Antibody mutations against a BetI-type repressor protein

The antibody Fv covers a mostly helical surface where hydrophobic side chains lie among glutamates and arginines. This surface belongs to the BetI-type transcriptional repressor C-terminal domain-containing protein of Petrachloros mirabilis. Nothing here is measured in a laboratory: structures and binding effects alike are computed.

Target sequence: MYCLRTEIGAPPEEIMQSERLQNAHSAGWAMLLTFLPLDPERQTLLRVWVAFLGYAIGRPELMAEHQRSAAELRSQLIAELEALQQEQQVRADIDPRVEANALLALVNGLGLDFLIQSQALSPVQQTQVVQRYVEGLK

Starting design: VH: EVQLVESGGGLIQPGGSLRLSCAASGLTFSEYYMSWVRQAPGKGLEWVSVLFPGGNTYYAGSVKGRFTISRDNSKNTLYLQMNSLRAEDTAVYYCARSETPFFFKVWGQGTTVTVSS VL: DIQMTQSPSSLSASVGDRVTITCRASQSIIFFLNWYQQKPGKAPKLLIYAANGLQSGVPSRFSGSGSGTDFTLTISSLQPEDFATYYCQQFNFSFSYTFGPGTKVDIK

The two are predicted to dock like this:
Amino acid sequence: MYCLRTEIGAPPEEIMQSERLQNAHSAGWAMLLTFLPLDPERQTLLRVWVAFLGYAIGRPELMAEHQRSAAELRSQLIAELEALQQEQQVRADIDPRVEANALLALVNGLGLDFLIQSQALSPVQQTQVVQRYVEGLK
Amino acid sequence: EVQLVESGGGLIQPGGSLRLSCAASGLTFSEYYMSWVRQAPGKGLEWVSVLFPGGNTYYAGSVKGRFTISRDNSKNTLYLQMNSLRAEDTAVYYCARSETPFFFKVWGQGTTVTVSS
Amino acid sequence: DIQMTQSPSSLSASVGDRVTITCRASQSIIFFLNWYQQKPGKAPKLLIYAANGLQSGVPSRFSGSGSGTDFTLTISSLQPEDFATYYCQQFNFSFSYTFGPGTKVDIK
């Protein structure tokens, strides 16, 4: 899922308009939306990337490219959550490292589930899953 | 908009060396897959090489061992070092950029390499 | 090594015609096939990726289909700007790429 960050710009305008109306969302949570399969281009590329990741299992030289990108994204998200916690915009009782990994797992799971059950959640509903999780951290 | 501009083409004798450059404007290419694709006169497209963001490189069998793809991030420039040139290397050389290693999305205008006695 | 063929090698068509170009791989490539358009003196342009994905900015009259060994590019209603040469291209996870020989679409 982190591979979608470099291929696609902003999410569809409909999704971005919903985010603007909420004003309380951080740049970090908006970044997570760019990894969801919210439009046909993201959906098609996701198929190829998941097939590649399946092939790369057991091939360390191939997997290393994705591990670097994933580590960078993980570190960025942890730092974002730490900053929000220091600003008291996220609860003091959460662990930023745990929550960053939970958010990444959630986004990856939504992407994979889209490939398995493409009609289970609409793009708007996928966004709502992530939004509800982030609101729970406040 | 991203624009790729190739340069460094010219006339060279067989066995010679030449370095092609591809300059990217507008965006840094450190997060992109960069490629060279060539087209001999009156012929189809032939992939030459790809450079991954993480530094891995891959080459077509016809150029492996003779050509080297590289980049200089400080100059936002891609290179193709071509050694031991042969007549069959005569082509227009395109650089290409993509967010994935699966296709060639953004293309330059090409630079012409002619290898003849 | 995967070999790619295209059929026909050339065709003539009128504006408004439905045009179909086929591409065949020597062995299964699942859905790992792209289509490009090239006009004389110009760089190729990506049209279709992963068999059926439409690249941003490409008109909806272009579509791709197929899987395994047989793939099709369709132009539902040919326009004056569509007269060009079309290439299919396979990719794989060893990062080796093969283009088909091209199909030239000319004005009738």

Numbering is sequential along each chain. Each variant is built from and compared with the template, the best design so far.

1. What follows from heavy-chain P to S at position 53 and G to L at position 54? The variant is expected to be a weaker binder. In CDR-H2, S53 turns a marginal contact into a hydrogen bond with target E65, while L54 keeps glycine's backbone bond and adds packing against target A64, E65 and R68. These gains leave the decline unexplained.

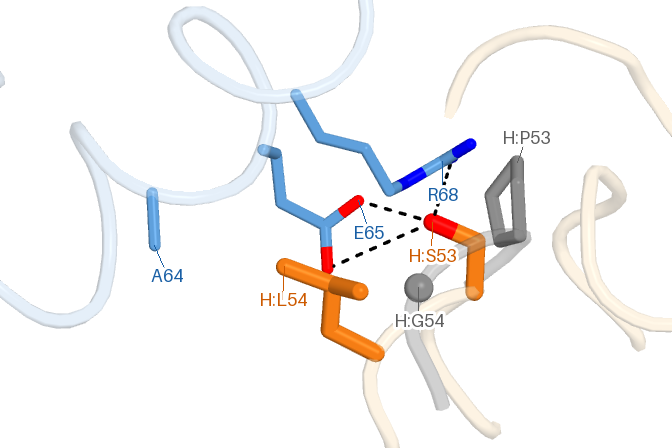
Heavy-chain P to S at position 53 and G to L at position 54, with old side chains gray, new ones orange and target A64, E65 and R68 blue. Here and below, any dashes link polar atoms that lie close in one sampled model; the text follows the consensus of the predictions, so the two can differ.

2. What if those mutations come with heavy-chain F to L at position 52 and E to K at position 99? A stronger binder is expected, and it becomes the template. L52 still rests against target E65, S53 hydrogen-bonds to target E65 and R68, and K99 in CDR-H3 adds a backbone bond to target E7. The added pair separates this from variant 1, perhaps because lysine suits the acidic neighbor better.

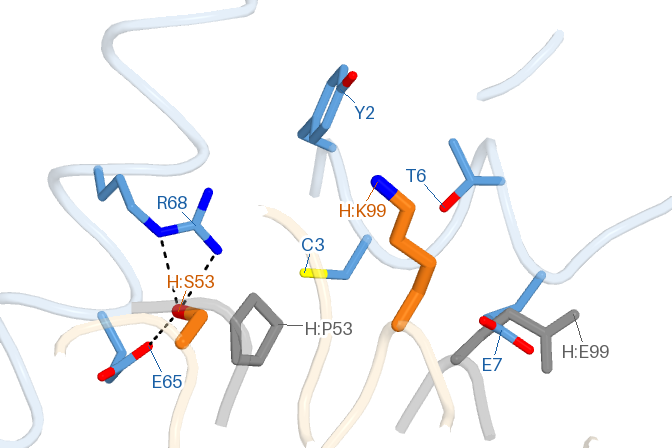
Heavy-chain E to K at position 99 and P to S at position 53, with target T6, E7, E65 and R68.

3. How do heavy-chain S to P at position 53 and L to N at position 54 fare? They are expected to give a weaker binder. Proline lacks the hydroxyl that serine offers target E65 and R68. Asparagine reaches the backbone of target E61, but that may not repay the loss of leucine's packing.

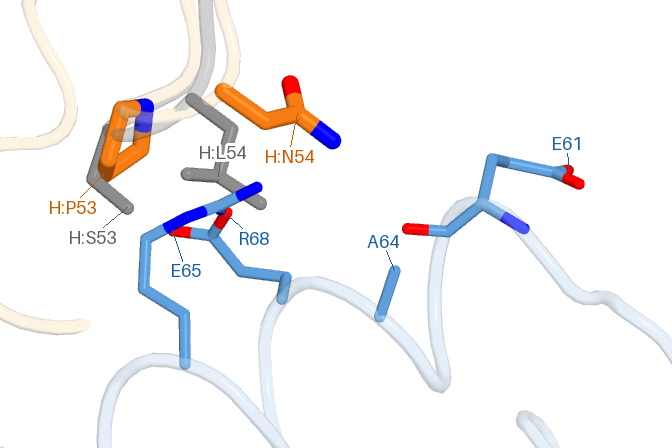
Heavy-chain S to P at position 53 and L to N at position 54, with target E61, A64, E65 and R68.

4. What about heavy-chain N to W at position 56 and Y to V at position 58, with light-chain Y to Q at position 49 and N to H at position 52? The expectation is a weaker binder. W56 settles against target E61, but framework Q49 loses tyrosine's contact with target L45, and neither V58 nor H52 holds a lasting contact. Heavy-chain K105 also loses its salt bridge to target E7, which may contribute.

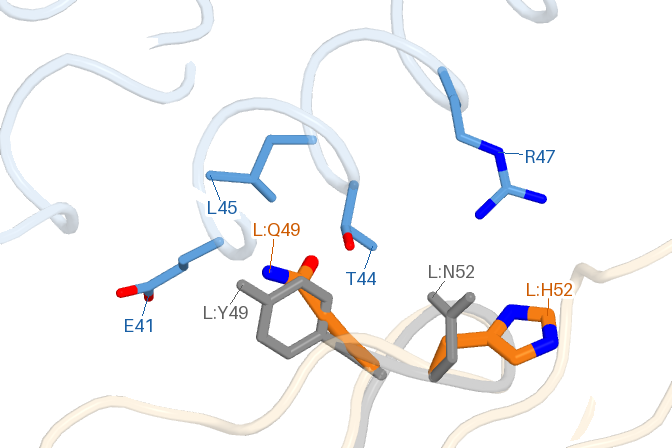
Light-chain Y to Q at position 49 and N to H at position 52, with target T44, L45 and R47.

5. What comes of heavy-chain L to I at position 52 and N to S at position 56, plus light-chain F to A at position 32 and G to D at position 53? This is expected to be a far weaker binder, with no reliable placement on the target. Of the replaced residues, only L52 has a firm contact, with target E65. Aspartate near target E41 might be repelled, but the cause is unresolved.

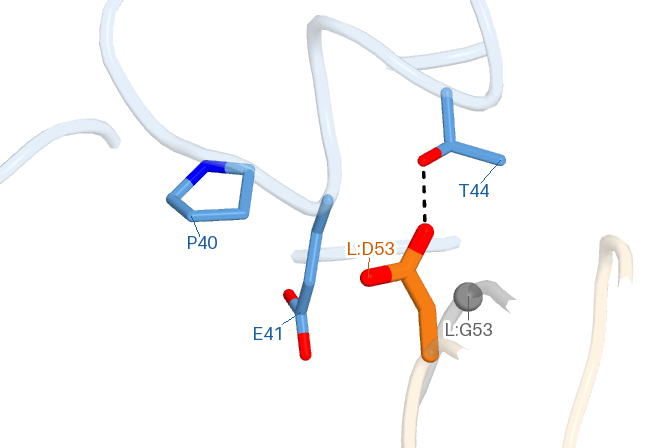
Light-chain G to D at position 53, with target P40, E41 and T44.

6. How does the design take light-chain A to K at position 50 and F to Y at position 93? A much weaker binder is predicted, and its orientation is uncertain. In the template, A50 grazes target T44 and V48, while F93 lies against target A51, F52 and Y55. Added bulk and polarity may fit this largely nonpolar patch poorly.

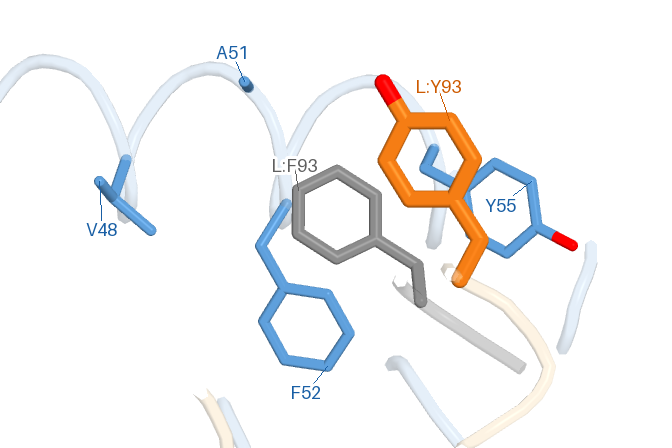
Light-chain F to Y at position 93, overlaid on the template's pose, with target V48, A51, F52 and Y55.

7. What happens with heavy-chain L to F at position 54 and F to Y at position 103, plus light-chain F to P at position 31 and N to A at position 52? The result is expected to be a far weaker binder. Beforehand, L54 covers target A64, E65 and R68, F103 meets target L45, F31 meets target R47 and V48, and N52 is peripheral. Several packing sites may suffer, though no dependable structure shows which.

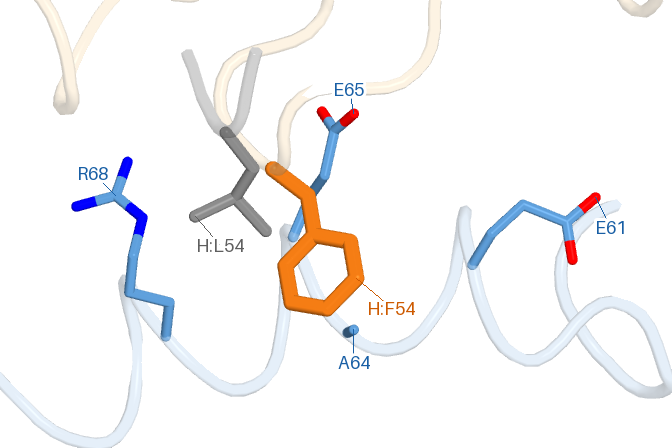
Heavy-chain L to F at position 54, with target E61, A64, E65 and R68.

8. What do heavy-chain Y to K at position 33 and L to E at position 52 do? Together they make an expected weaker binder. K33 replaces tyrosine's hydrogen bond and packing with a salt bridge to target E65, but E52 puts a negative charge where leucine touched that same glutamate. Repulsion plausibly outweighs the bridge, and heavy-chain L54 loses its backbone bond there too.

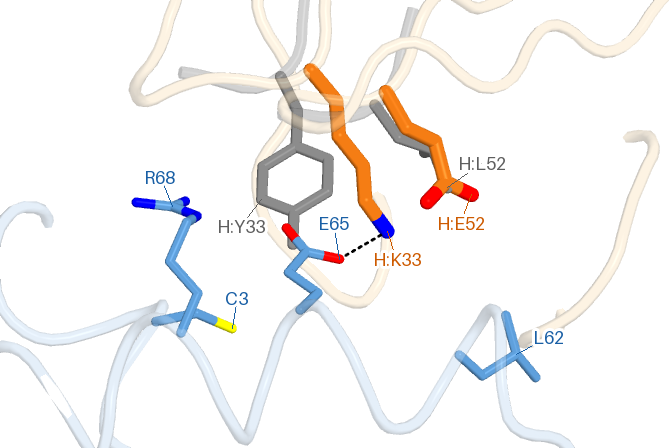
Heavy-chain Y to K at position 33 and L to E at position 52, with target L62, E65 and R68.

9. Where does heavy-chain S to G at position 53 lead alongside light-chain F to G at position 31, F to L at position 91 and F to Y at position 93? It leads to a predicted weaker binder. G53 bonds to target E65 through its backbone but loses target R68. G31 and L91 let go of target V48, and Y93 holds target Y55 without A51 or F52. Lost aromatic packing probably outweighs gains elsewhere.

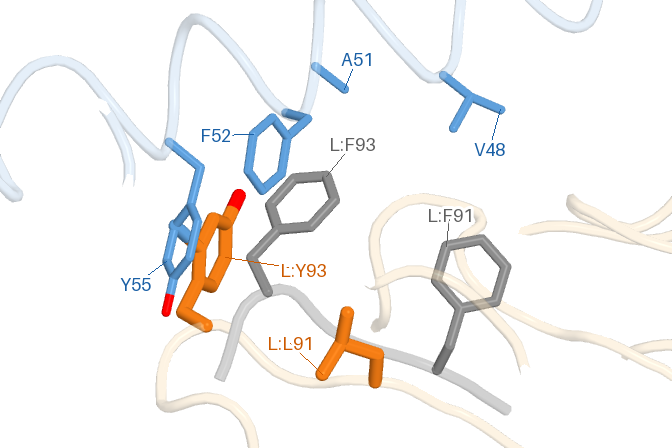
Light-chain F to L at position 91 and F to Y at position 93, with target V48, A51, F52 and Y55.

10. What results from heavy-chain Y to I at position 33 and T to N at position 100, with light-chain F to P at position 32 and F to L at position 93? A far weaker binder is expected, with no trustworthy new contacts to inspect. Isoleucine cannot reproduce tyrosine's hydrogen bond to target E65, and leucine reshapes the contact with target A51, F52 and Y55. T100 and F32 only skim the target, though proline might distort CDR-L1.

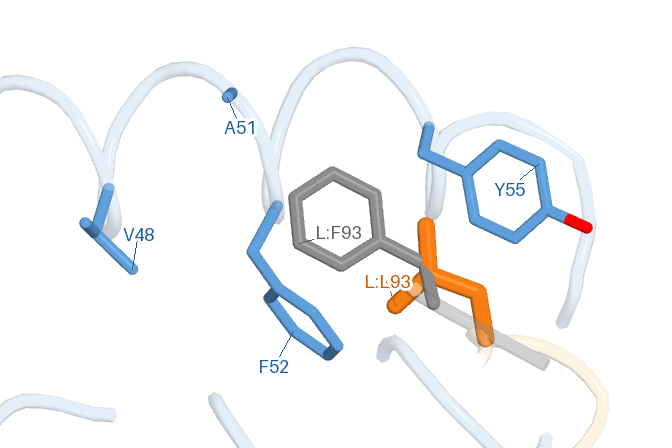
Light-chain F to L at position 93, with target V48, A51, F52 and Y55.

11. How do heavy-chain F to V at position 102 and light-chain F to M at position 95 turn out? The variant is expected to be a stronger binder and becomes the template. V102 trades target V48, W49 and F52 for M1, while M95 leaves target F52 and only brushes L62. Heavy-chain T100 and F103 gain target L4, so CDR-H3 may settle differently, but the contacts do not clearly explain the improvement.

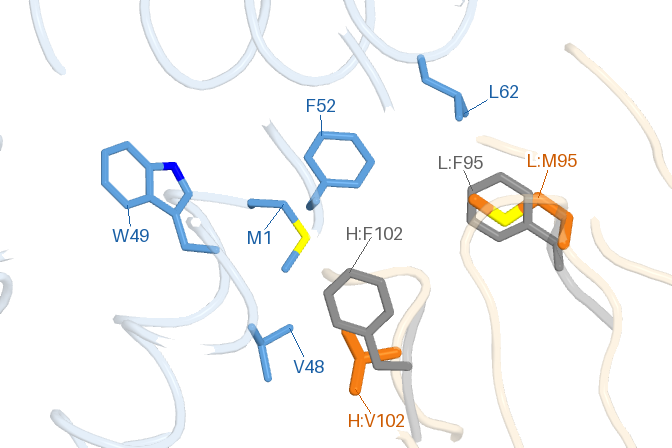
Heavy-chain F to V at position 102 and light-chain F to M at position 95, with target M1, V48, W49, F52 and L62.

12. What is the effect of heavy-chain E to K at position 31 with light-chain F to H at position 32, Y to R at position 49 and F to V at position 93? The prediction is a stronger binder, carried forward as the template. K31 forms a salt bridge with target E72 that glutamate could not, and R49 exchanges target T44 and L45 for packing on I8 and a bridge to E41. H32 shifts from target A51 to V48, while V93 keeps phenylalanine's partners. Charge pairing is a likely reason, although no mutation is isolated.

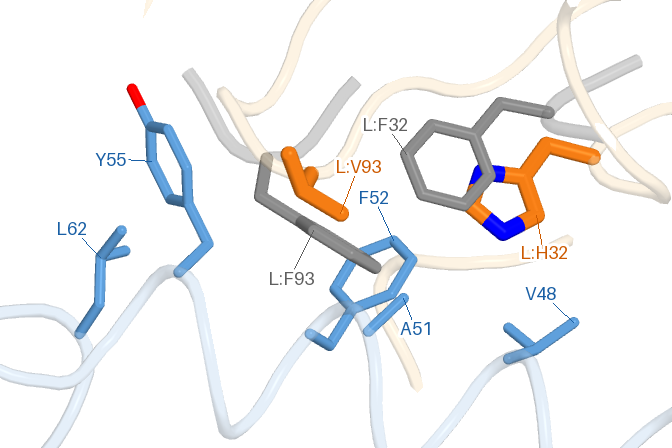
Light-chain F to H at position 32 and F to V at position 93, with target V48, A51, F52 and Y55.

13. What about heavy-chain L to N at position 54 with light-chain R to Y at position 49? This pair is expected to yield a much weaker binder, whose position on the target is unclear. Giving up both leucine's packing around target E65 and arginine's bridge to target E41 may be responsible.

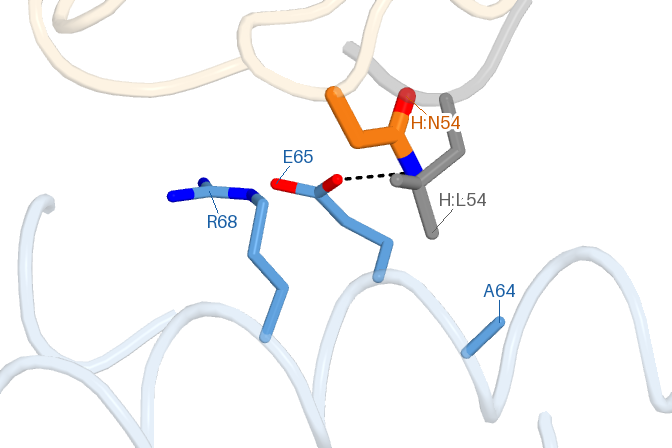
Heavy-chain L to N at position 54, with target A64, E65 and R68.

14. What follows from heavy-chain L to D at position 54 and Y to H at position 58? A far weaker binder is predicted, without a credible bound structure. Aspartate would replace nonpolar packing with a like charge beside target E65, and histidine may not preserve tyrosine's contact with target L62.

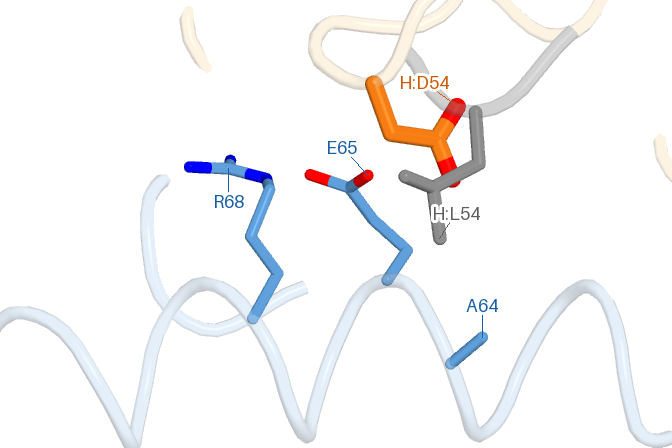
Heavy-chain L to D at position 54, with target A64, E65 and R68.

15. How does heavy-chain L to N at position 54 fare with light-chain V to F at position 93? It is expected to be a far weaker binder. F93 adds target V48 to valine's contacts, and N54 gains a hydrogen bond to target E65 but loses A64 and R68. Heavy-chain L52 also stops packing against target E65 and heavy-chain S53 loses its backbone bond there, suggesting a poorer CDR-H2 fit.

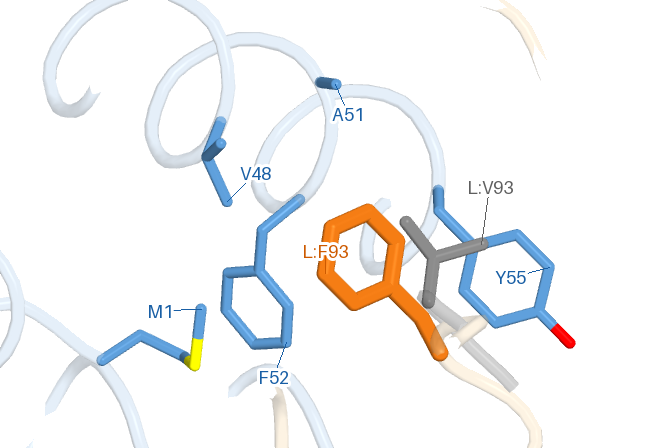
Light-chain V to F at position 93, with target V48, A51, F52 and Y55.

Variant 12 is the best overall, combining its own mutations with those of variants 2 and 11. It is expected to be a far stronger binder than the start, with moderate confidence in the modelled interface.

Final design: VH: EVQLVESGGGLIQPGGSLRLSCAASGLTFSKYYMSWVRQAPGKGLEWVSVLLSLGNTYYAGSVKGRFTISRDNSKNTLYLQMNSLRAEDTAVYYCARSKTPVFFKVWGQGTTVTVSS VL: DIQMTQSPSSLSASVGDRVTITCRASQSIIFHLNWYQQKPGKAPKLLIRAANGLQSGVPSRFSGSGSGTDFTLTISSLQPEDFATYYCQQFNVSMSYTFGPGTKVDIK

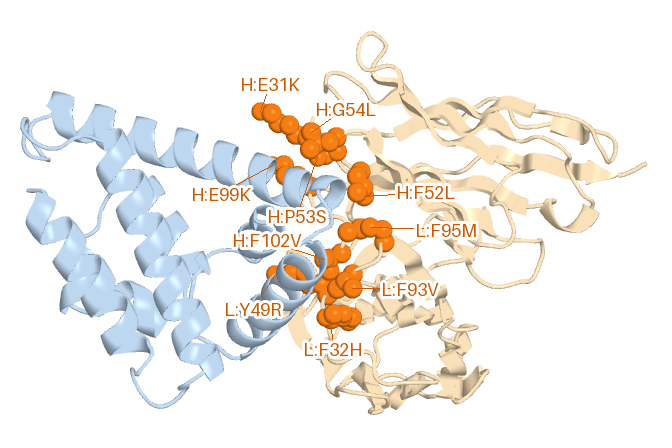
The final complex, with the target pale blue, the binder pale orange and side chains that differ from the start as orange spheres.

The predictions favor surrounding target E65 with hydrogen bonds from heavy-chain Y33 and S53 and nonpolar packing from heavy-chain L52 and L54. They also favor positive side chains at heavy-chain 31, heavy-chain 105 and light-chain 49, facing target E72, E7 and E41 respectively. The patch around target V48, F52 and Y55 suits aromatic light-chain F91 together with the smaller hydrophobic light-chain V93, light-chain M95 and heavy-chain V102.

They disfavor acidic residues beside target E65, replacing heavy-chain L54, and stripping the rings from light-chain 31 and 91 together. Since every variant combines mutations, these preferences apply to combinations more firmly than to any single residue.